Nanobody design against a cyclophilin TM1367-like protein

A tryptophan on one of the target's strands is the landmark of this site, which also includes a tyrosine, a second tryptophan and loops rich in proline and valine. The target is a bacterial cyclophilin TM1367-like domain-containing protein, possibly just one domain of it, and the binder is a 114-residue nanobody. All structures and binding effects described here are computed predictions, not measurements.

Target sequence: MPTTVIIKTGALIIPAELNDSLSAKKLRTLLPLELSMSRWGDEYYGDCGIDVELSQEAREVMEVGELAVWPAGKALCIFFGPTPVSSGIEPRAVSPVNPVGKLTGHYDVMKKLGSSVHVRIEISK

Starting nanobody: QVQLVESGGGLVQAGGSLRLSCAASGSIFNVLIMGWYRQAPGKQRELVAAIAIGGWIFYADSVKGRFTLSRDNAKNTVYLQMNSLKPEDTAVYYCNVQAQGDYWGQGTQVTVSS

Numbering is sequential along each chain, not an antibody scheme. At the start, the binder's CDR1 puts L32 against target Y45 and W70, and I33 against target W40. In CDR2, A52 meets target V94, I53 meets W70 and A72, W56 meets S95 and P96, and F58 meets V85. CDR3 supplies Q98, near target W40 and Y45, while framework residues Y37 and L47 touch target P84. Each mutant edits the working design, the best binder so far, and is compared with it.

Mutant 1. Q98M, in CDR3, is expected to hurt badly. The glutamine rests against target W40 and hydrogen-bonds to target Y45. Methionine touches both rings but loses the bond, which suggests that nonpolar contact cannot stand in for the amide here.

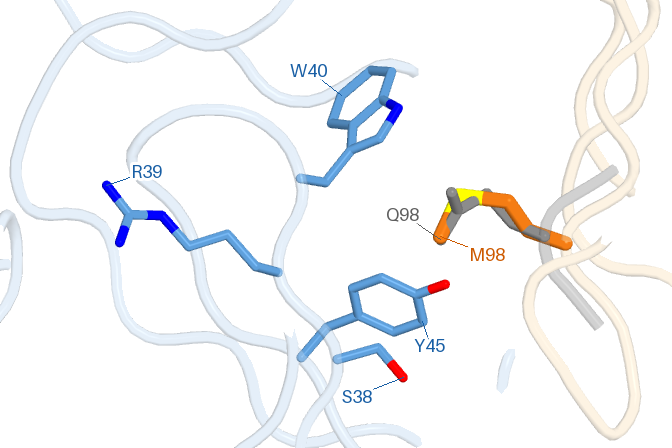
Q98M beside target S38, R39, W40 and Y45, with the old side chain in gray, the new one in orange and target residues in blue. The close-ups each come from a single predicted structure, whose polar contacts are dashed; some don't hold up in repeat predictions, and the text doesn't count them.

Mutant 2. With F58N in CDR2, predicted affinity decreases sharply. The phenylalanine lies against target V85, whereas the asparagine mutant cannot be placed reliably on the target. A small polar amide is probably a poor partner for that hydrophobic loop residue.

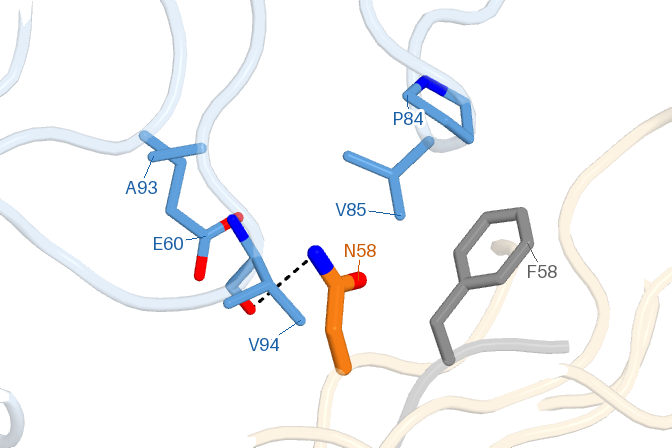
F58N with target E60, P84, V85, A93 and V94.

Mutant 3. A52Y, also in CDR2, makes the modelled interaction much weaker. Alanine's methyl group touches target V94, and with tyrosine no dependable binding arrangement emerges. The likely reason is too little room for a ring.

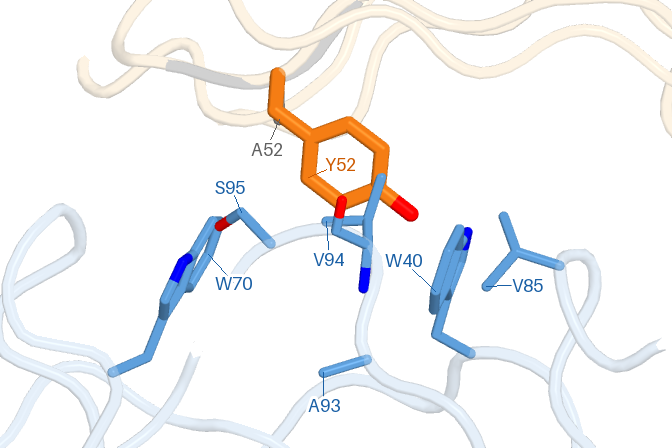
A52Y laid onto the earlier design's pose, with target W40, W70, V85 and V94.

Mutant 4. The CDR1 edit I33W is expected to hurt. Tryptophan keeps isoleucine's contact with target W40 and also reaches P84, V85 and V94, while binder N30 gains hydrogen bonds to target S38, Y45 and the backbone of S36. However, binder Y37 and L47 leave target P84, and binder Q98 loses its bond to Y45. The large ring seems to rearrange the interface at a net cost.

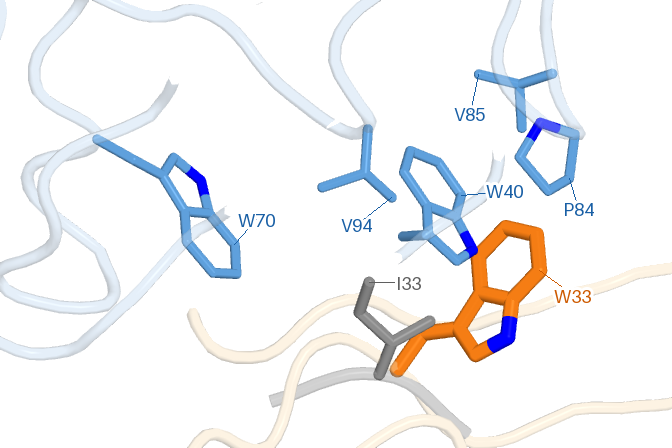
I33W among target W40, W70, P84, V85 and V94.

Mutant 5. F58Q brings a large decrease in predicted affinity. Where phenylalanine covers target V85, glutamine leaves the binder's position uncertain. It is longer than asparagine but fares similarly, pointing to a need for nonpolar surface here.

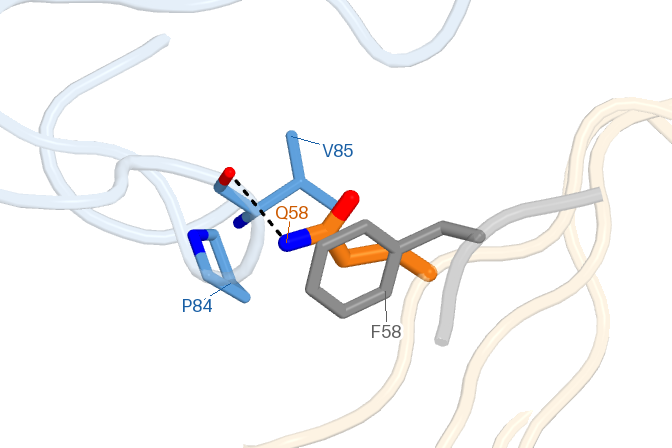
F58Q next to target P84 and V85.

Mutant 6. With A52V, the modelled interaction gets weaker. Valine retains alanine's contact with target V94 and adds target W70. Taken with the tyrosine result, this suggests a tight space where extra bulk crowds the neighbours.

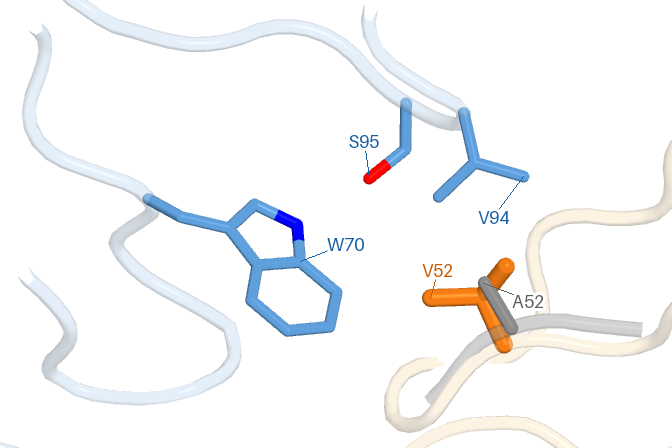
A52V with target W70, V94 and S95.

Mutant 7. Q98F is expected to hurt severely. Glutamine's contact with target W40 and bond to Y45 give way to a complex that cannot be modelled with confidence. Like methionine, phenylalanine lacks the polar group that this position appears to need.

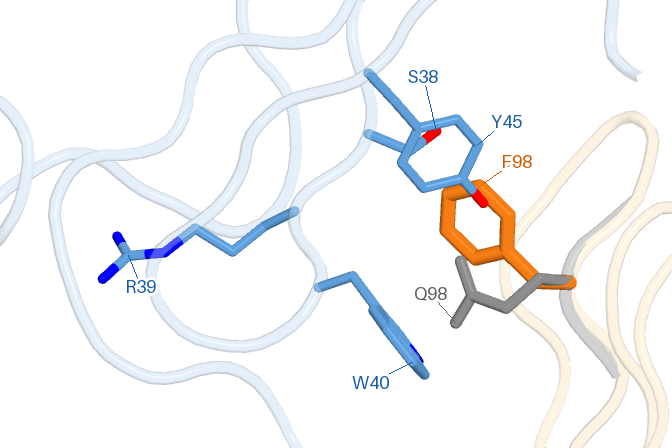
Q98F laid onto the earlier design's pose, near target S38, R39, W40 and Y45.

Mutant 8. Predicted affinity decreases with W56M in CDR2. Tryptophan spans target S95 and P96, but methionine reaches only S95. Aromatic faces often stack well on proline, so losing that pairing plausibly accounts for the drop.

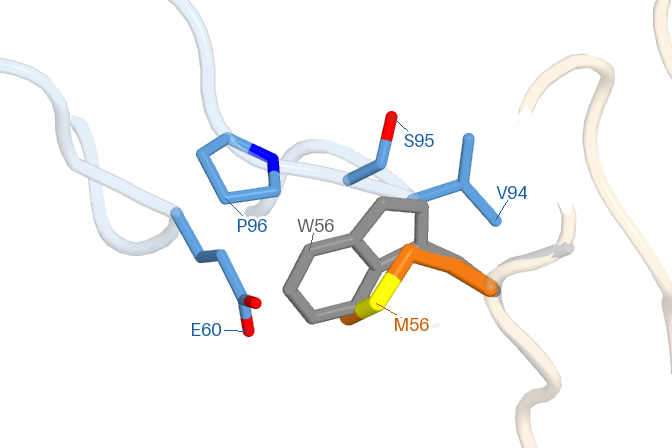
W56M beside target E60, V94, S95 and P96.

Mutant 9. I53H, in CDR2, leaves the modelled interaction far weaker. Isoleucine nestles against target W70 and A72 in a short helical region. Histidine loses W70 and only grazes A72, so a flat, polar ring seems ill suited to this hydrophobic patch.

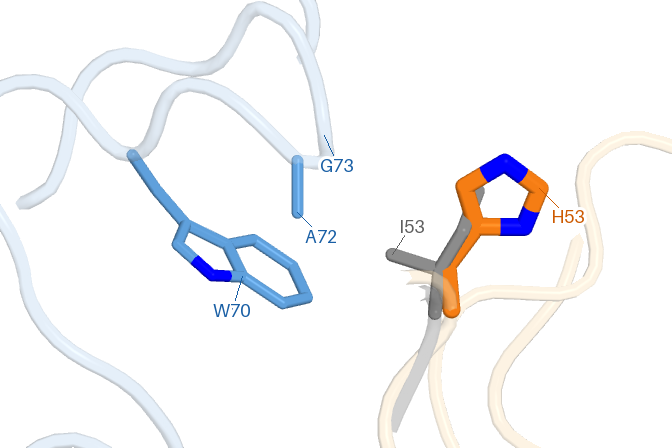
I53H with target W70, A72 and G73.

Mutant 10. G54D, in CDR2, is expected to help. Glycine has no lasting contact with the target, while aspartate touches target A72 and hydrogen-bonds to target S95. Binder W56 also gains contact with target E60. A short carboxylate is a good acceptor for serine and may anchor the loop. This mutant becomes the working design.

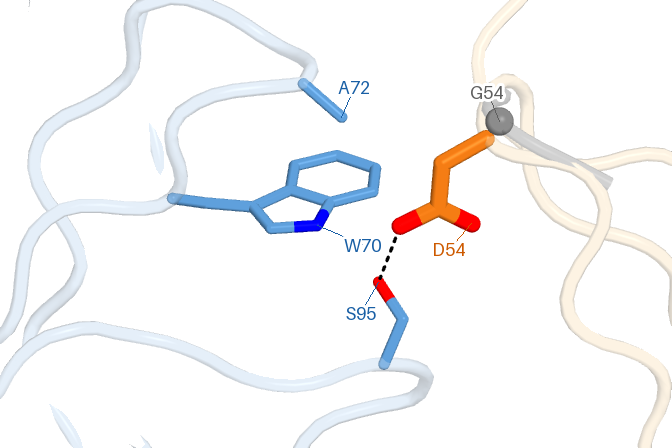
G54D near target W70, A72 and S95.

Mutant 11. With I33F, predicted affinity decreases steeply. In the working design, isoleucine touches both target W40 and V94, but phenylalanine keeps only W40. As with tryptophan, a rigid ring apparently fits this space less well than a branched aliphatic chain.

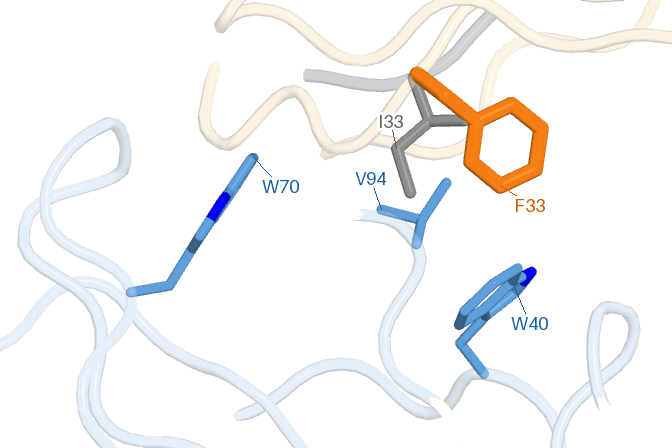
I33F with target W40, W70 and V94.

Mutant 12. The modelled interaction gets much weaker with L32R in CDR1. Arginine still lies against target Y45 and W70, as leucine does, but the binder shifts on the target. A long, charged side chain may be hard to accommodate beside these rings.

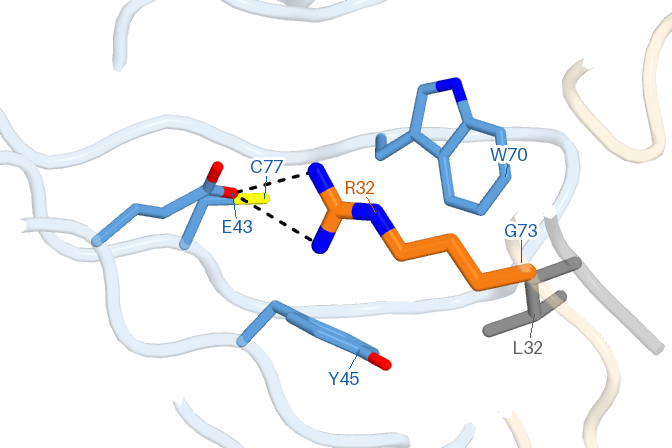
L32R among target E43, Y45, W70, G73 and C77.

Mutant 13. I33A is expected to hurt greatly. Isoleucine bridges target W40 and V94, and cutting it back to alanine leaves no trustworthy model of the complex. Since both larger and smaller residues fall short, the position seems to need a close match in size and shape.

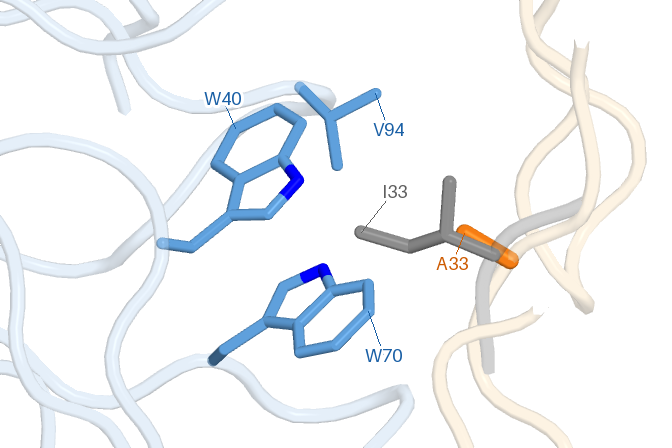
I33A laid onto the earlier design's pose, with target W40, W70 and V94.

Mutant 14. D54E causes a large decrease in predicted affinity. Aspartate touches target A72 and bonds to S95, whereas the glutamate mutant has no well-defined placement. The charge is unchanged, so the extra methylene probably carries the carboxylate beyond where it fits.

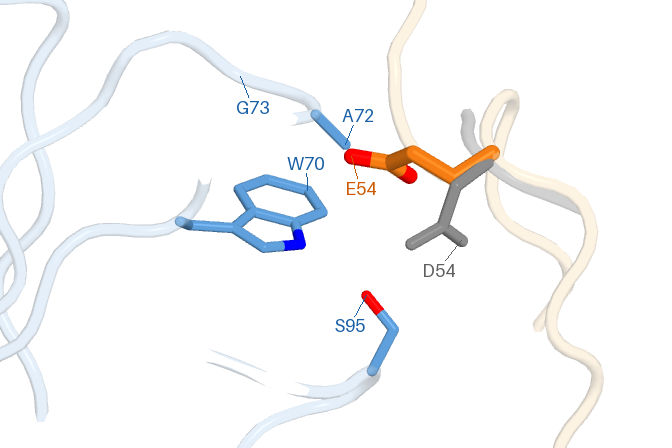
D54E laid onto the earlier design's pose, near target W70, A72, G73 and S95.

Mutant 15. With V31L in CDR1, the modelled interaction gets stronger. Neither valine nor leucine makes sustained contact with the target, but the backbone of binder G101, in CDR3, gains a hydrogen bond to target S38. The effect may be indirect, through how the loops settle, though the contacts do not show how. The working design now carries V31L along with G54D.

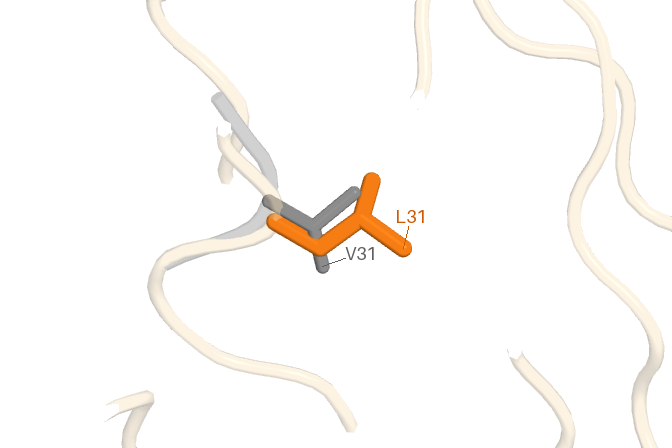
V31L, with no target residue close enough to be drawn.

Mutant 16. I33F, this time alongside V31L, is again expected to hurt badly. Isoleucine's contacts with target W40 and V94 are replaced by an unresolved binding arrangement. The ring appears to be a poor fit with either residue at binder position 31.

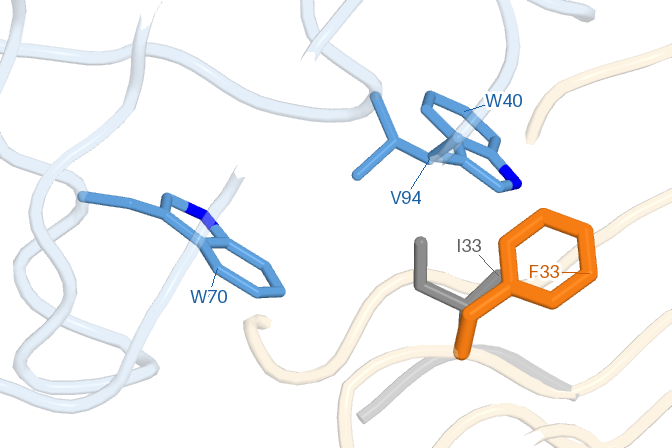
I33F laid onto the earlier design's pose, with target W40, W70 and V94.

Mutant 17. Predicted affinity decreases with F58V. Valine keeps phenylalanine's contact with target V85, and in the framework, binder Y37 picks up target P84 and L47 picks up V85. Staying hydrophobic seems to preserve the arrangement better than the amides do, but the smaller side chain probably buries less surface than the ring.

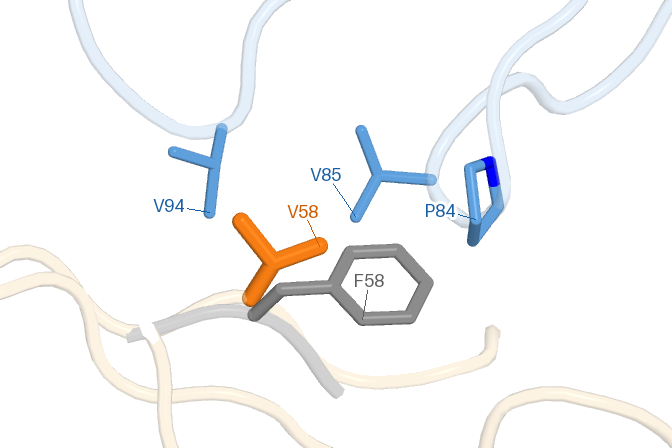
F58V beside target P84, V85 and V94.

Mutant 18. L32I makes the modelled interaction weaker. Both isomers touch target Y45 and W70, so the contacts do not explain the difference. Branching nearer the backbone may give a less snug fit against the rings.

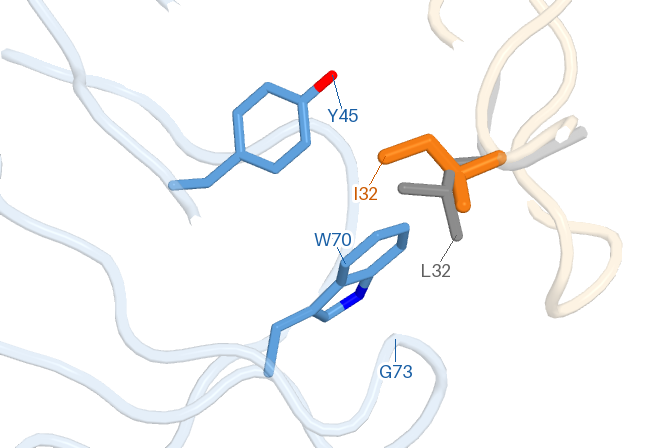
L32I with target Y45, W70 and G73.

The best design overall is mutant 15, which carries G54D and V31L. Its interface is modelled with confidence, and its predicted binding is much stronger than that of the starting nanobody.

Final nanobody: QVQLVESGGGLVQAGGSLRLSCAASGSIFNLLIMGWYRQAPGKQRELVAAIAIDGWIFYADSVKGRFTLSRDNAKNTVYLQMNSLKPEDTAVYYCNVQAQGDYWGQGTQVTVSS

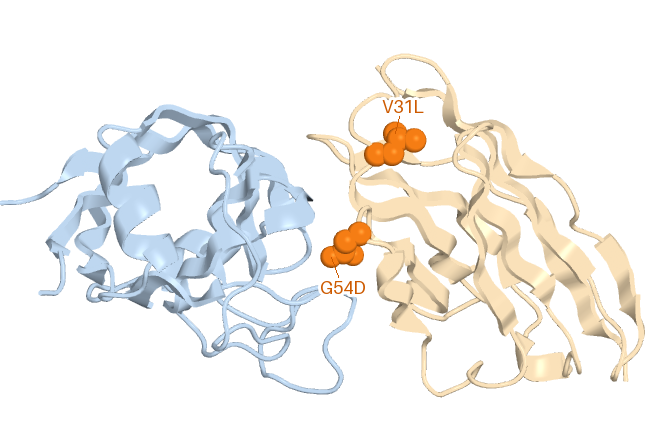
The whole final complex, with the target in pale blue, the binder in pale orange and the side chains that differ from the start as orange spheres.

For this target, the predictions favor a closely fitted hydrophobic core. That means binder leucine at 32 against target Y45 and W70, isoleucine at 33 against W40 and V94, a small alanine at 52 against V94, and isoleucine at 53 against W70 and A72. Along the target's loops they favor aromatic side chains, with binder W56 over E60, S95 and P96 and binder F58 over V85, while framework L47 meets P84.

The favored polar contacts are specific: binder Q98 bonds to target Y45, the short D54 to target S95, and the G101 backbone to target S38. Leucine is preferred to valine at binder position 31, despite having no steady contact of its own.

The predictions argue against rings or alanine at binder position 33, extra bulk at 52, arginine or isoleucine at 32, histidine at 53, a longer acid at 54, smaller or polar replacements for the aromatics at 56 and 58, and nonpolar residues at 98. Touching more of the target is not enough, as I33W and A52V show, and even conservative edits such as D54E and L32I lower predicted affinity.